The target is a Cellulomonas protein of the polyketide cyclase / dehydrase and lipid transport family.

Target sequence: MGVPKETSASIEIPVNPDLAWRALTTAAGAPTEPPVWHLEHAAVTLDTFSPAEAAGGYGAWNGVEYRVSAHLVPRGARQTLVVLTAESDLEPHGIAGAARAARSRRQVRRDLEALAAAVGEQVARWSTTAG

Starting nanobody, numbered sequentially along the chain: QVKLEESGGGLVQAGGSLRLSCAASGSTGYIYDMGWFRQAPGKEREFVADIPLDTGRAYYADSVKGRFTIYRDNYKNTVYLQMNSLKPEDTAVYYCNAIDVGPALRYWGQGTQVTVSS

The two are predicted to dock like this:
């Protein structure tokens, strides 16, 4: 039994937690229901859903299953920290198993970082003056 | 295209009250969040309050908590800012803003002047 491997990405955005939730669900999937989040290398099936606070579910990268979590941490009335975390306790076997595990961790990191960046881009679009 | 119409500004003595209104029209989507910012002469525009229209959960800058109340009327796509216990430092142009849930951006009103005399 190995120690769980954790990968995380975060972004702090200048909006209230309800808006941060909308940015997250827009970037990851449908904005109004607990959805399957479609990332570049995996889909995350949500089983825990608390709007403006947290979401959680499972996805598989390169055949390795991860528990994925999102937490929205208020940092003031108009500031929210979005923390995305993925964790697996897979113990690889042999050189091929170790390589597969390492590849899955890289893909997870890329997908979480891309999601965090997409949230930031959505919020930045809201900060641009229209009209 | 969303248009925002502000009203309710004016001159008031310290300790007084004003109610600002902002009505949104022209939306082809859903307005998700409405709120208020203010800008005093020589200062950057600063957040005052906002309210997501679906949850009604109001958020306030620390400087106005307990004195200002934001609330909504979703049937009219209108938000109100009740400003009580006004202080000279509340003097500013108050700007309504709205965020459309779709691909559109944050929209701003023309602003309404609030002046609090000591």
């Amino acid at each position: 039994m190995g120690v769980p491997k954790e990968t995380s990405a975060s972004i702090e955005i200048p909006v209230n937690p309800d808006l941060a939730w909308r940015a997250l669900t827009t970037a990851a999937g449908a904005p109004t229901e607990p959805p399957v989040w479609h990332l570049e290398h995996a889909a995350v099936t949500l089983d825990t859903f608390s709007p403006a606070e947290a979401a959680g579910g499972y996805g598989a990268w390169n055949g390795v299953e991860y528990r994925v979590s999102a937490h929205l941490v208020p940092r003031g009335a108009r500031q929210t920290l979005v923390v995305l975390t993925a964790e697996s306790d897979l113990e690889p076997h042999g050189i091929a198993g170790a390589a597969r595990a390492a590849r899955s961790r890289r893909q997870v990191r890329r997908d979480l970082e891309a999601l965090a960046a997409a949230v930031g881009e959505q919020v930045a679009r809201w900060s641009t003056t229209a009209g | 295209q969303v248009k925002l119409e502000e009203s309710g500004g004016g001159l008031v003595q310290a300790g007084g009250s004003l109610r600002l209104s902002c009505a949104a029209s022209g939306s082809t989507g859903y307005i998700y969040d409405m709120g208020w910012f203010r800008q005093a002469p020589g200062k950057e525009r600063e957040f005052v309050a906002d309210i997501p229209l679906d949850t009604g959960r109001a958020y306030y800058a620390d400087s106005v908590k307990g004195r200002f109340t934001i609330y909504r009327d979703n049937y009219k796509n209108t938000v109100y800012l009740q400003m009580n216990s006004l202080k000279p430092e509340d003097t500013a142009v108050y700007y309504c803003n709205a965020i459309d849930v779709g691909p559109a951006l944050r929209y701003w009103g023309q602003g309404t002047q609030v002046t609090v005399s000591s």

All structures and binding outcomes described here are computational predictions, and none has been measured in an experiment.

## Design 1

The first design changes the binder's Tyr32 to Asn, Tyr59 to Phe and Pro103 to Tyr, and is expected to reduce affinity sharply relative to the template (the best design so far, here the starting nanobody). In the template, Tyr32 in CDR1 rests against target Arg22, and Pro103 in CDR3 makes a backbone hydrogen bond to target Arg125. Tyr59 in CDR2 lies over target Asn16 and Pro17 and hydrogen bonds to Asp18. Phenylalanine keeps the ring but lacks the hydroxyl, which may cost that bond. However, the variant cannot be placed reliably on the target, so its contacts are unknown.

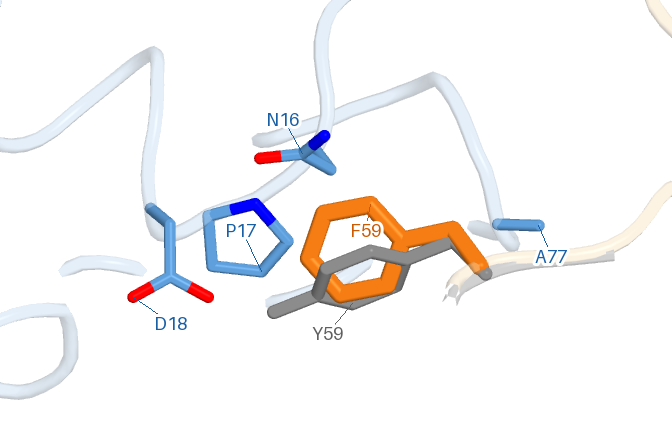
Tyr59 to Phe, overlaid on the template's pose, with the old side chain in gray, the new one in orange and target Asn16, Pro17 and Asp18 in blue. In every panel, a dashed line is a polar contact in that particular model; the text follows the consensus of the predictions, so the two can differ.

## Design 2

Changing Tyr59 to Arg, Ile99 to Asn and Leu105 to Phe is also expected to reduce affinity greatly, and no dependable complex emerges. In the template's CDR3, Ile99 sits against target Leu19 and Trp126, while Leu105 meets target Arg125, Thr128 and Ala130. A polar asparagine plausibly suits the hydrophobic partners of Ile99 poorly, although either of the other edits could contribute.

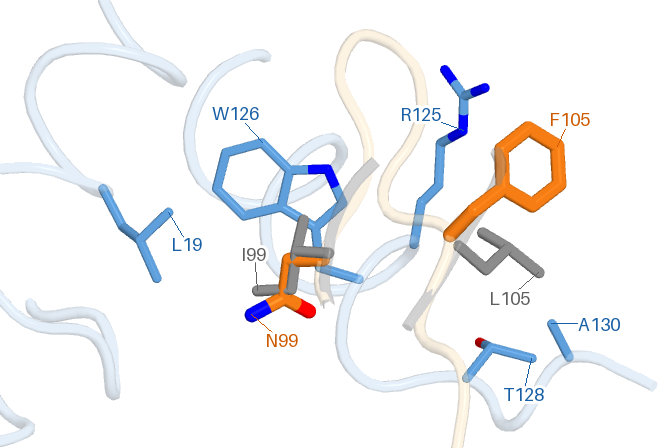
Leu105 to Phe and Ile99 to Asn on the template's pose, with target Leu19, Arg125, Trp126 and Ala130.

## Design 3

Together, Pro52 to Ala and Pro103 to Arg are expected to enhance affinity. Ala52 in CDR2 keeps the proline's contact with target Asp18. Arg103 gives up the backbone hydrogen bond to target Arg125 and finds no stable partner.

The gains lie nearby: binder Ala104 now leans on target Arg125, and binder Arg106 adds a main-chain hydrogen bond with target Thr128. Removing the prolines may let the loops settle more favorably, even though binder Asp54 comes close to the similarly charged target Asp18. Both edits enter the template.

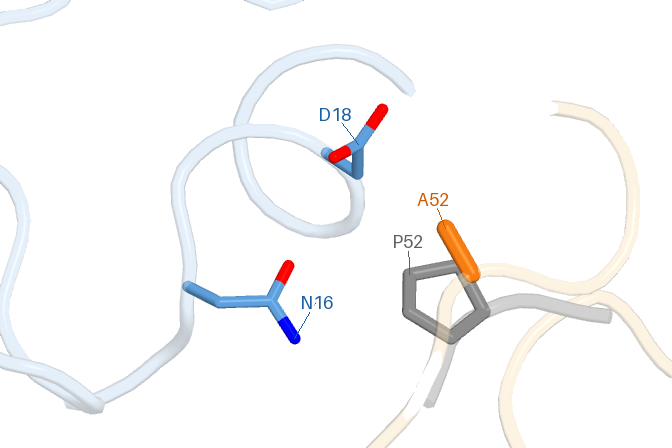
Pro52 to Ala, beside target Asn16 and Asp18.

## Design 4

With Asp33 changed to Asn and Val101 to Pro, the design is expected to have reduced affinity. Asn33 in CDR1 preserves the hydrogen bond to target Asn16 and the contact with Leu19. Pro101 in CDR3 stays against target Trp126 and adds a backbone hydrogen bond to it, but binder Arg106 loses its main-chain bond with target Thr128. This exchange does not clearly explain the result, and the template is unchanged.

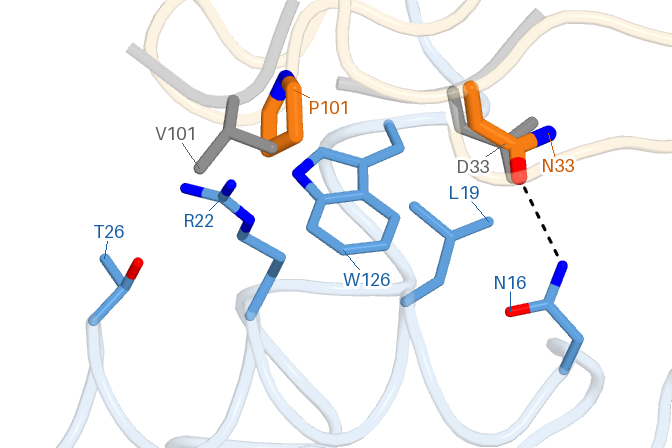
Val101 to Pro and Asp33 to Asn, with target Asn16, Leu19, Arg22 and Trp126.

## Design 5

The combination of Tyr32 to Phe, Val101 to Pro, Leu105 to Ala and Arg106 to Glu is expected to enhance affinity. Where the tyrosine met only target Arg22, Phe32 also reaches Asp18 and Leu19. Pro101 likewise adds target Arg22 to the valine's contact with Trp126.

Arg106 had held a positive charge near target Arg78. Glu106 removes that repulsion, lies against target Ser127 and bonds through its main chain to Trp126. Meanwhile, binder Asp50 gains a salt bridge with target Arg78, and framework Phe47 reaches target Ala77. In exchange, Ala105 only grazes target Trp126, and binder residues 105 to 108 lose their contacts with target Thr128 to Ala130. Better charge matching and broader packing may outweigh these losses, though no edit can be credited separately. All four are carried forward.

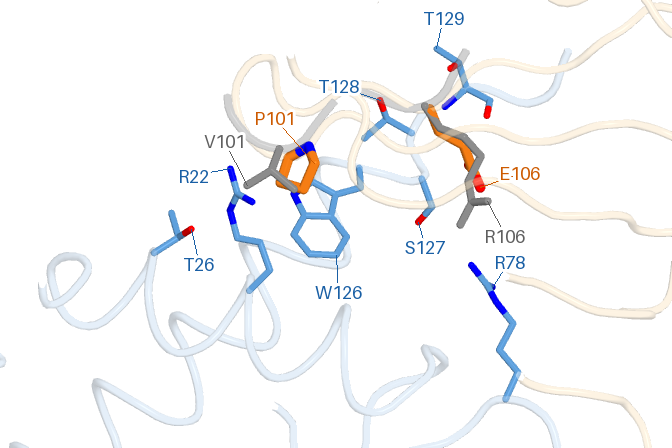
Arg106 to Glu and Val101 to Pro, with target Arg22, Arg78, Trp126 and Ser127.

## Design 6

This design takes Phe32 to Thr, Thr55 to Arg, Tyr59 to Trp and Ile99 to Leu, and a large reduction in affinity is expected. Its binding geometry is unresolved. Thr55 only brushes target Asp18 in the template, but the other residues are closely engaged. Threonine probably covers less surface than Phe32, and tryptophan may be unable to reproduce the bond from Tyr59 to target Asp18.

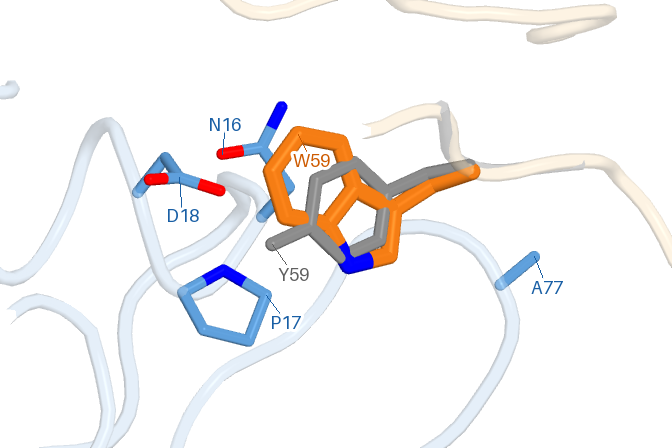
Tyr59 to Trp on the template's pose, near target Asn16, Pro17 and Asp18.

## Design 7

Editing Phe32 to Arg, Asp33 to Asn, Ile99 to Leu and Pro101 to Lys is expected to reduce affinity severely. Phe32 and Pro101 both touch target Arg22 in the template, so their replacements would bring positive charges toward an arginine. Leucine, branched differently from isoleucine, may also fit target Leu19 and Trp126 less well. Without a trustworthy model of the complex, both explanations remain conjecture.

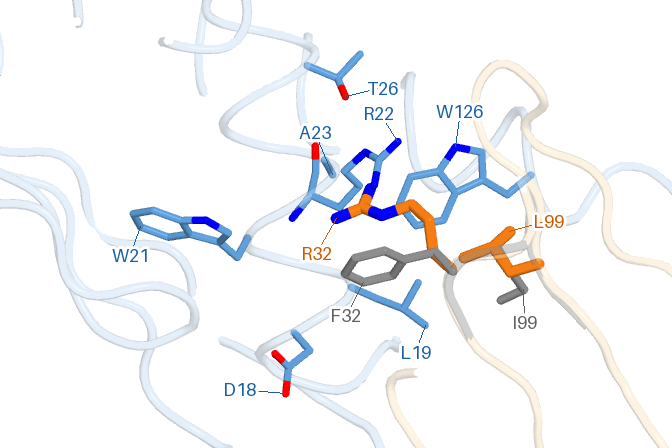
Phe32 to Arg and Ile99 to Leu on the template's pose, with target Leu19, Arg22 and Trp126.

## Design 8

For Ala52 to His, Tyr59 to Ala and Pro101 to Thr, the expectation is greatly reduced affinity, with no settled binding mode. Alanine removes both the ring that covers target Asn16 to Asp18 and the hydroxyl available to Asp18. Histidine may crowd that same aspartate, which the small Ala52 already touches.

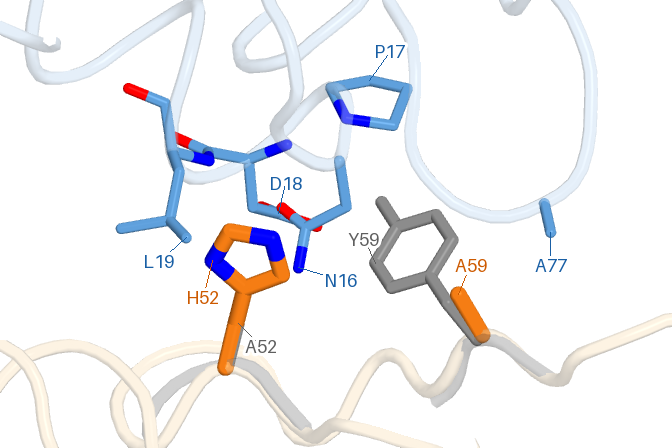
Tyr59 to Ala and Ala52 to His on the template's pose, along target Asn16 to Leu19.

## Design 9

Phe32 to Val, Asp33 to Ala and Tyr59 to Asn are jointly expected to reduce affinity by a wide margin. All three shorten side chains that engage the target's Asn16 to Leu19 stretch, and alanine cannot replace the side-chain hydrogen bonding of Asp33 to target Asn16. The variant's position is uncertain, but too little probably remains to hold this patch.

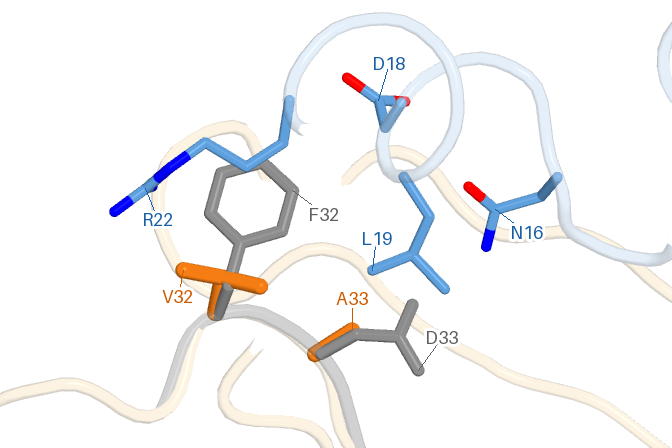
Phe32 to Val and Asp33 to Ala on the template's pose, with target Asn16, Asp18, Leu19 and Arg22.

## Design 10

Changing Asp33 to Glu, Thr55 to Ile, Pro101 to Asp and Ala104 to Leu is expected to reduce affinity steeply. Here the new contacts can be examined. Glu33 retains target Asn16 and Leu19, Ile55 still only skims target Asp18, and Leu104 makes glancing contacts around target Arg125 and Trp126.

Asp101 forms a salt bridge with target Arg22 but abandons the proline's contact with Trp126. Binder Glu106 also loses its main-chain bond to that tryptophan, while binder Phe32 shifts toward it and away from target Asp18. The new charge pair apparently fails to compensate for this rearrangement.

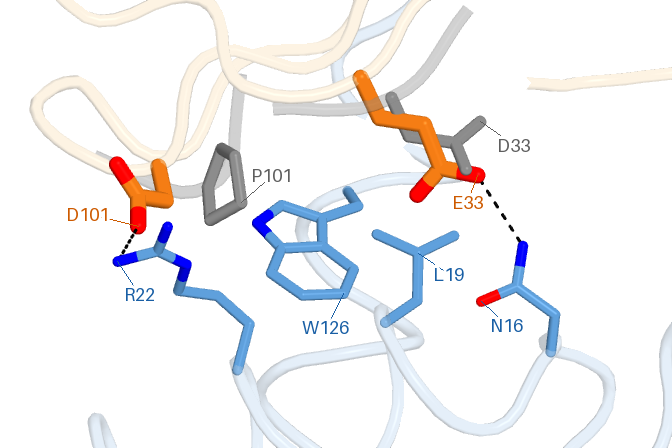
Asp33 to Glu and Pro101 to Asp, with target Asn16, Leu19, Arg22 and Trp126.

## Design 11

A design carrying Asp33 to Gln, Arg57 to Gln and Tyr59 to Arg is expected to have much reduced affinity, and it adopts no convincing orientation. In the template, target Asp18 receives a salt bridge from Arg57 and a hydrogen bond from Tyr59. Both partners are replaced here, and a positive charge at position 59 does not seem to make up for them. The longer side chain at position 33 may add to the cost.

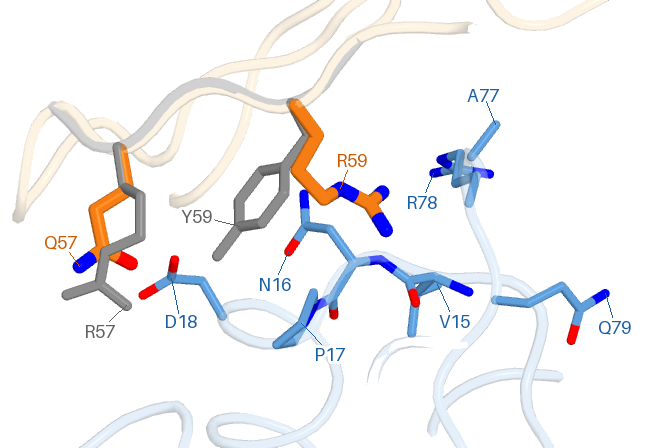
Tyr59 to Arg and Arg57 to Gln on the template's pose, with target Asn16, Pro17, Asp18 and Arg78.

## Design 12

Pairing Phe32 to Trp with Asp50 to Ile is expected to reduce affinity drastically. Asp50 in CDR2 links separate target loops through a hydrogen bond to Asn16 and a salt bridge with Arg78, and isoleucine can make neither. Tryptophan may also be too large for the space Phe32 occupies. The complex is too uncertain to distinguish these possibilities.

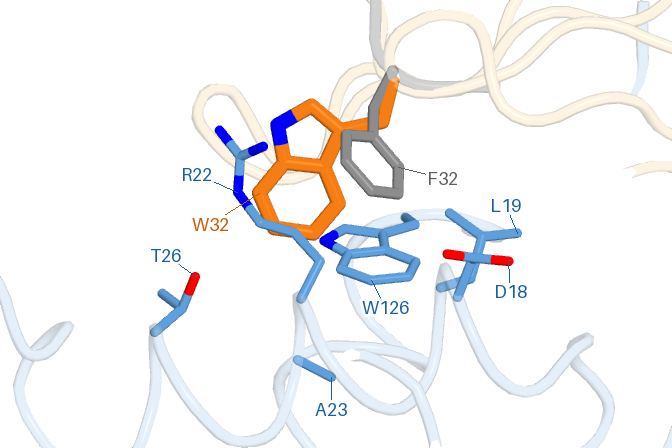
Phe32 to Trp on the template's pose, against target Asp18, Leu19 and Arg22.

## Design 13

The edits Asp33 to Tyr, Arg57 to Gly, Tyr59 to Pro and Ala105 to Leu are expected to reduce affinity heavily, and they yield no reliable structure of the complex. Target Asp18 is again deprived of Arg57 and Tyr59, while glycine and proline could disturb the CDR2 backbone. A bulky Tyr33 may not fit beside target Asn16 and Leu19.

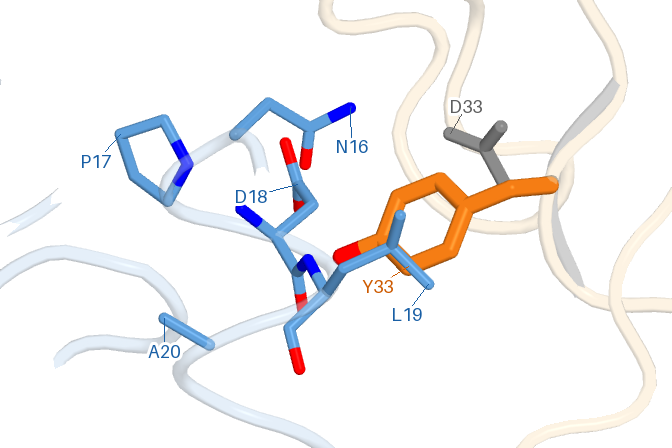
Asp33 to Tyr on the template's pose, beside target Asn16 to Ala20.

## Design 14

Taking Tyr30 to Thr, Asp33 to Asn and Thr55 to Ser is expected to enhance affinity. Position 30 has no persistent target contact before or after, and Asn33 keeps the aspartate's interactions with target Asn16 and Leu19. Ser55 hydrogen bonds to target Asp18, which the threonine scarcely reached, and binder Tyr107 gains a contact with target Gly131.

The new hydrogen bond is a plausible source of the gain, but it is not tested alone. Asn33 also appears in the less favorable design 4, so its own contribution is unclear. All three edits join the template.

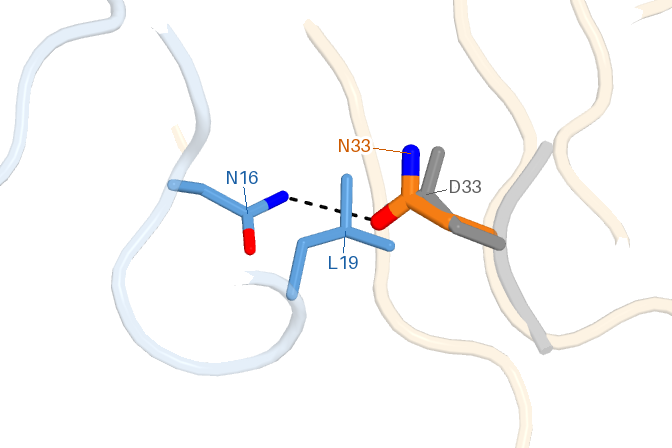
Asp33 to Asn, with target Asn16 and Leu19.

## Design 15

When Ser55 is changed to His, Ile99 to Tyr and Ala104 to Trp, strongly reduced affinity is expected. Large rings replace a serine bonded to target Asp18, an isoleucine fitted against target Leu19 and Trp126, and an alanine whose backbone bonds to target Thr129. Crowding is a reasonable inference, although the variant cannot be positioned with confidence.

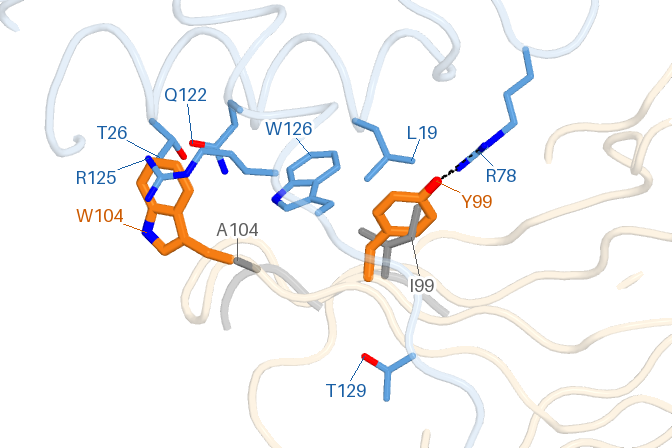
Ala104 to Trp and Ile99 to Tyr, with target Leu19, Arg125, Trp126 and Thr129.

## Design 16

Gly29 to Leu, Ala58 to Thr and Gly102 to Asp are expected to leave affinity essentially unchanged. Positions 29 and 58 make no lasting contact with the target in either form. Asp102 turns the glycine's faint contact with target Arg22 into a salt bridge, whose benefit may be offset by the cost of stripping water from the charges. The edits are not retained.

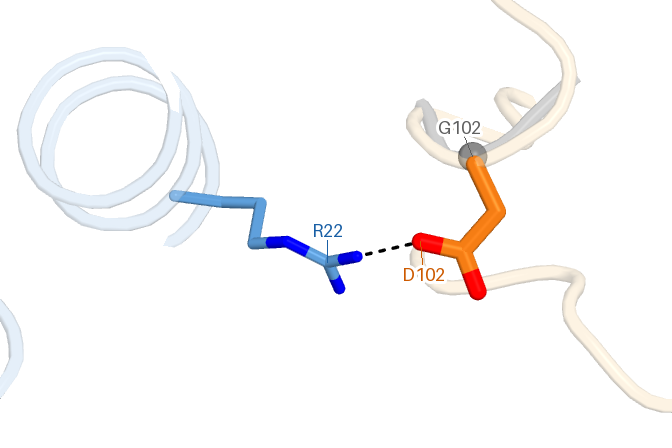
Gly102 to Asp, beside target Arg22.

## Design 17

Reverting Ala52 to Pro and Pro101 to Val, together with Arg57 to Leu and Gly102 to Pro, is expected to reduce affinity. The reverted residues keep the same target partners, and Pro102 has no regular contact. The clearest losses are at target Asp18: Leu57 cannot form the salt bridge, binder Ser55 loses its hydrogen bond, and binder Tyr59 no longer packs there. A new salt bridge from binder Asp54 to target Arg22 appears insufficient to compensate, and the template stands.

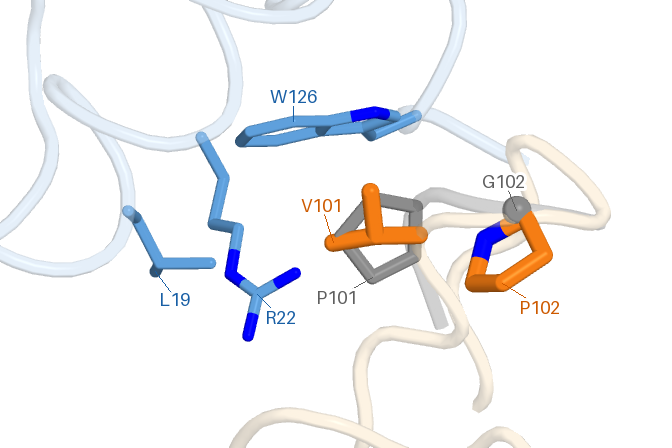
Pro101 to Val and Gly102 to Pro, with target Leu19, Arg22 and Trp126.

## The resulting interface

Design 14 is the best overall and is expected to have greatly enhanced affinity over the starting nanobody. It carries Tyr30 to Thr, Tyr32 to Phe, Asp33 to Asn, Pro52 to Ala, Thr55 to Ser, Val101 to Pro, Pro103 to Arg, Leu105 to Ala and Arg106 to Glu.

Final sequence: QVKLEESGGGLVQAGGSLRLSCAASGSTGTIFNMGWFRQAPGKEREFVADIALDSGRAYYADSVKGRFTIYRDNYKNTVYLQMNSLKPEDTAVYYCNAIDPGRAAEYWGQGTQVTVSS

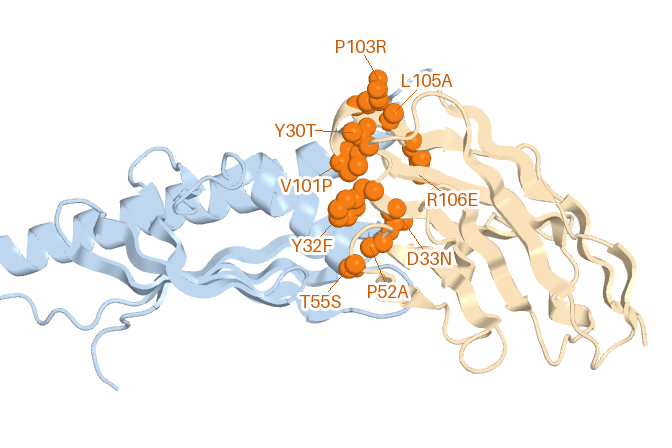
The final complex, with the target in pale blue, the binder in pale orange and side chains that differ from the start as orange spheres.

Because every design combines edits, preferences at individual positions are inferences. The predictions favor a polar network around target Asn16 and Asp18, with binder Ser55, Arg57 and Tyr59 engaging the aspartate, and Asn or Asp at binder position 33 bonding to the asparagine. Binder Asp50 links target Asn16 to Arg78, which also rests against framework Phe37 and Phe47. Beside this network, target Leu19, Arg22 and Trp126 are best served by moderately sized hydrophobic side chains: binder Phe32, Ile99 and Pro101. The favored designs also have a small residue at binder position 52 and an acidic one at 106.

The predictions argue against replacing Tyr59 or Ile99, since every design that alters either has much lower expected affinity. They also disfavor removing the charge of Asp50 or Arg57, enlarging position 33, and straying from Phe or Tyr at position 32. Positive charge near target Arg22 or Arg78 seems best avoided, yet designs that add salt bridges to Arg22 show no predicted gain. What the predictions favor most consistently is close packing over target Leu19 and Trp126, with the bonds to Asn16 and Asp18 left intact.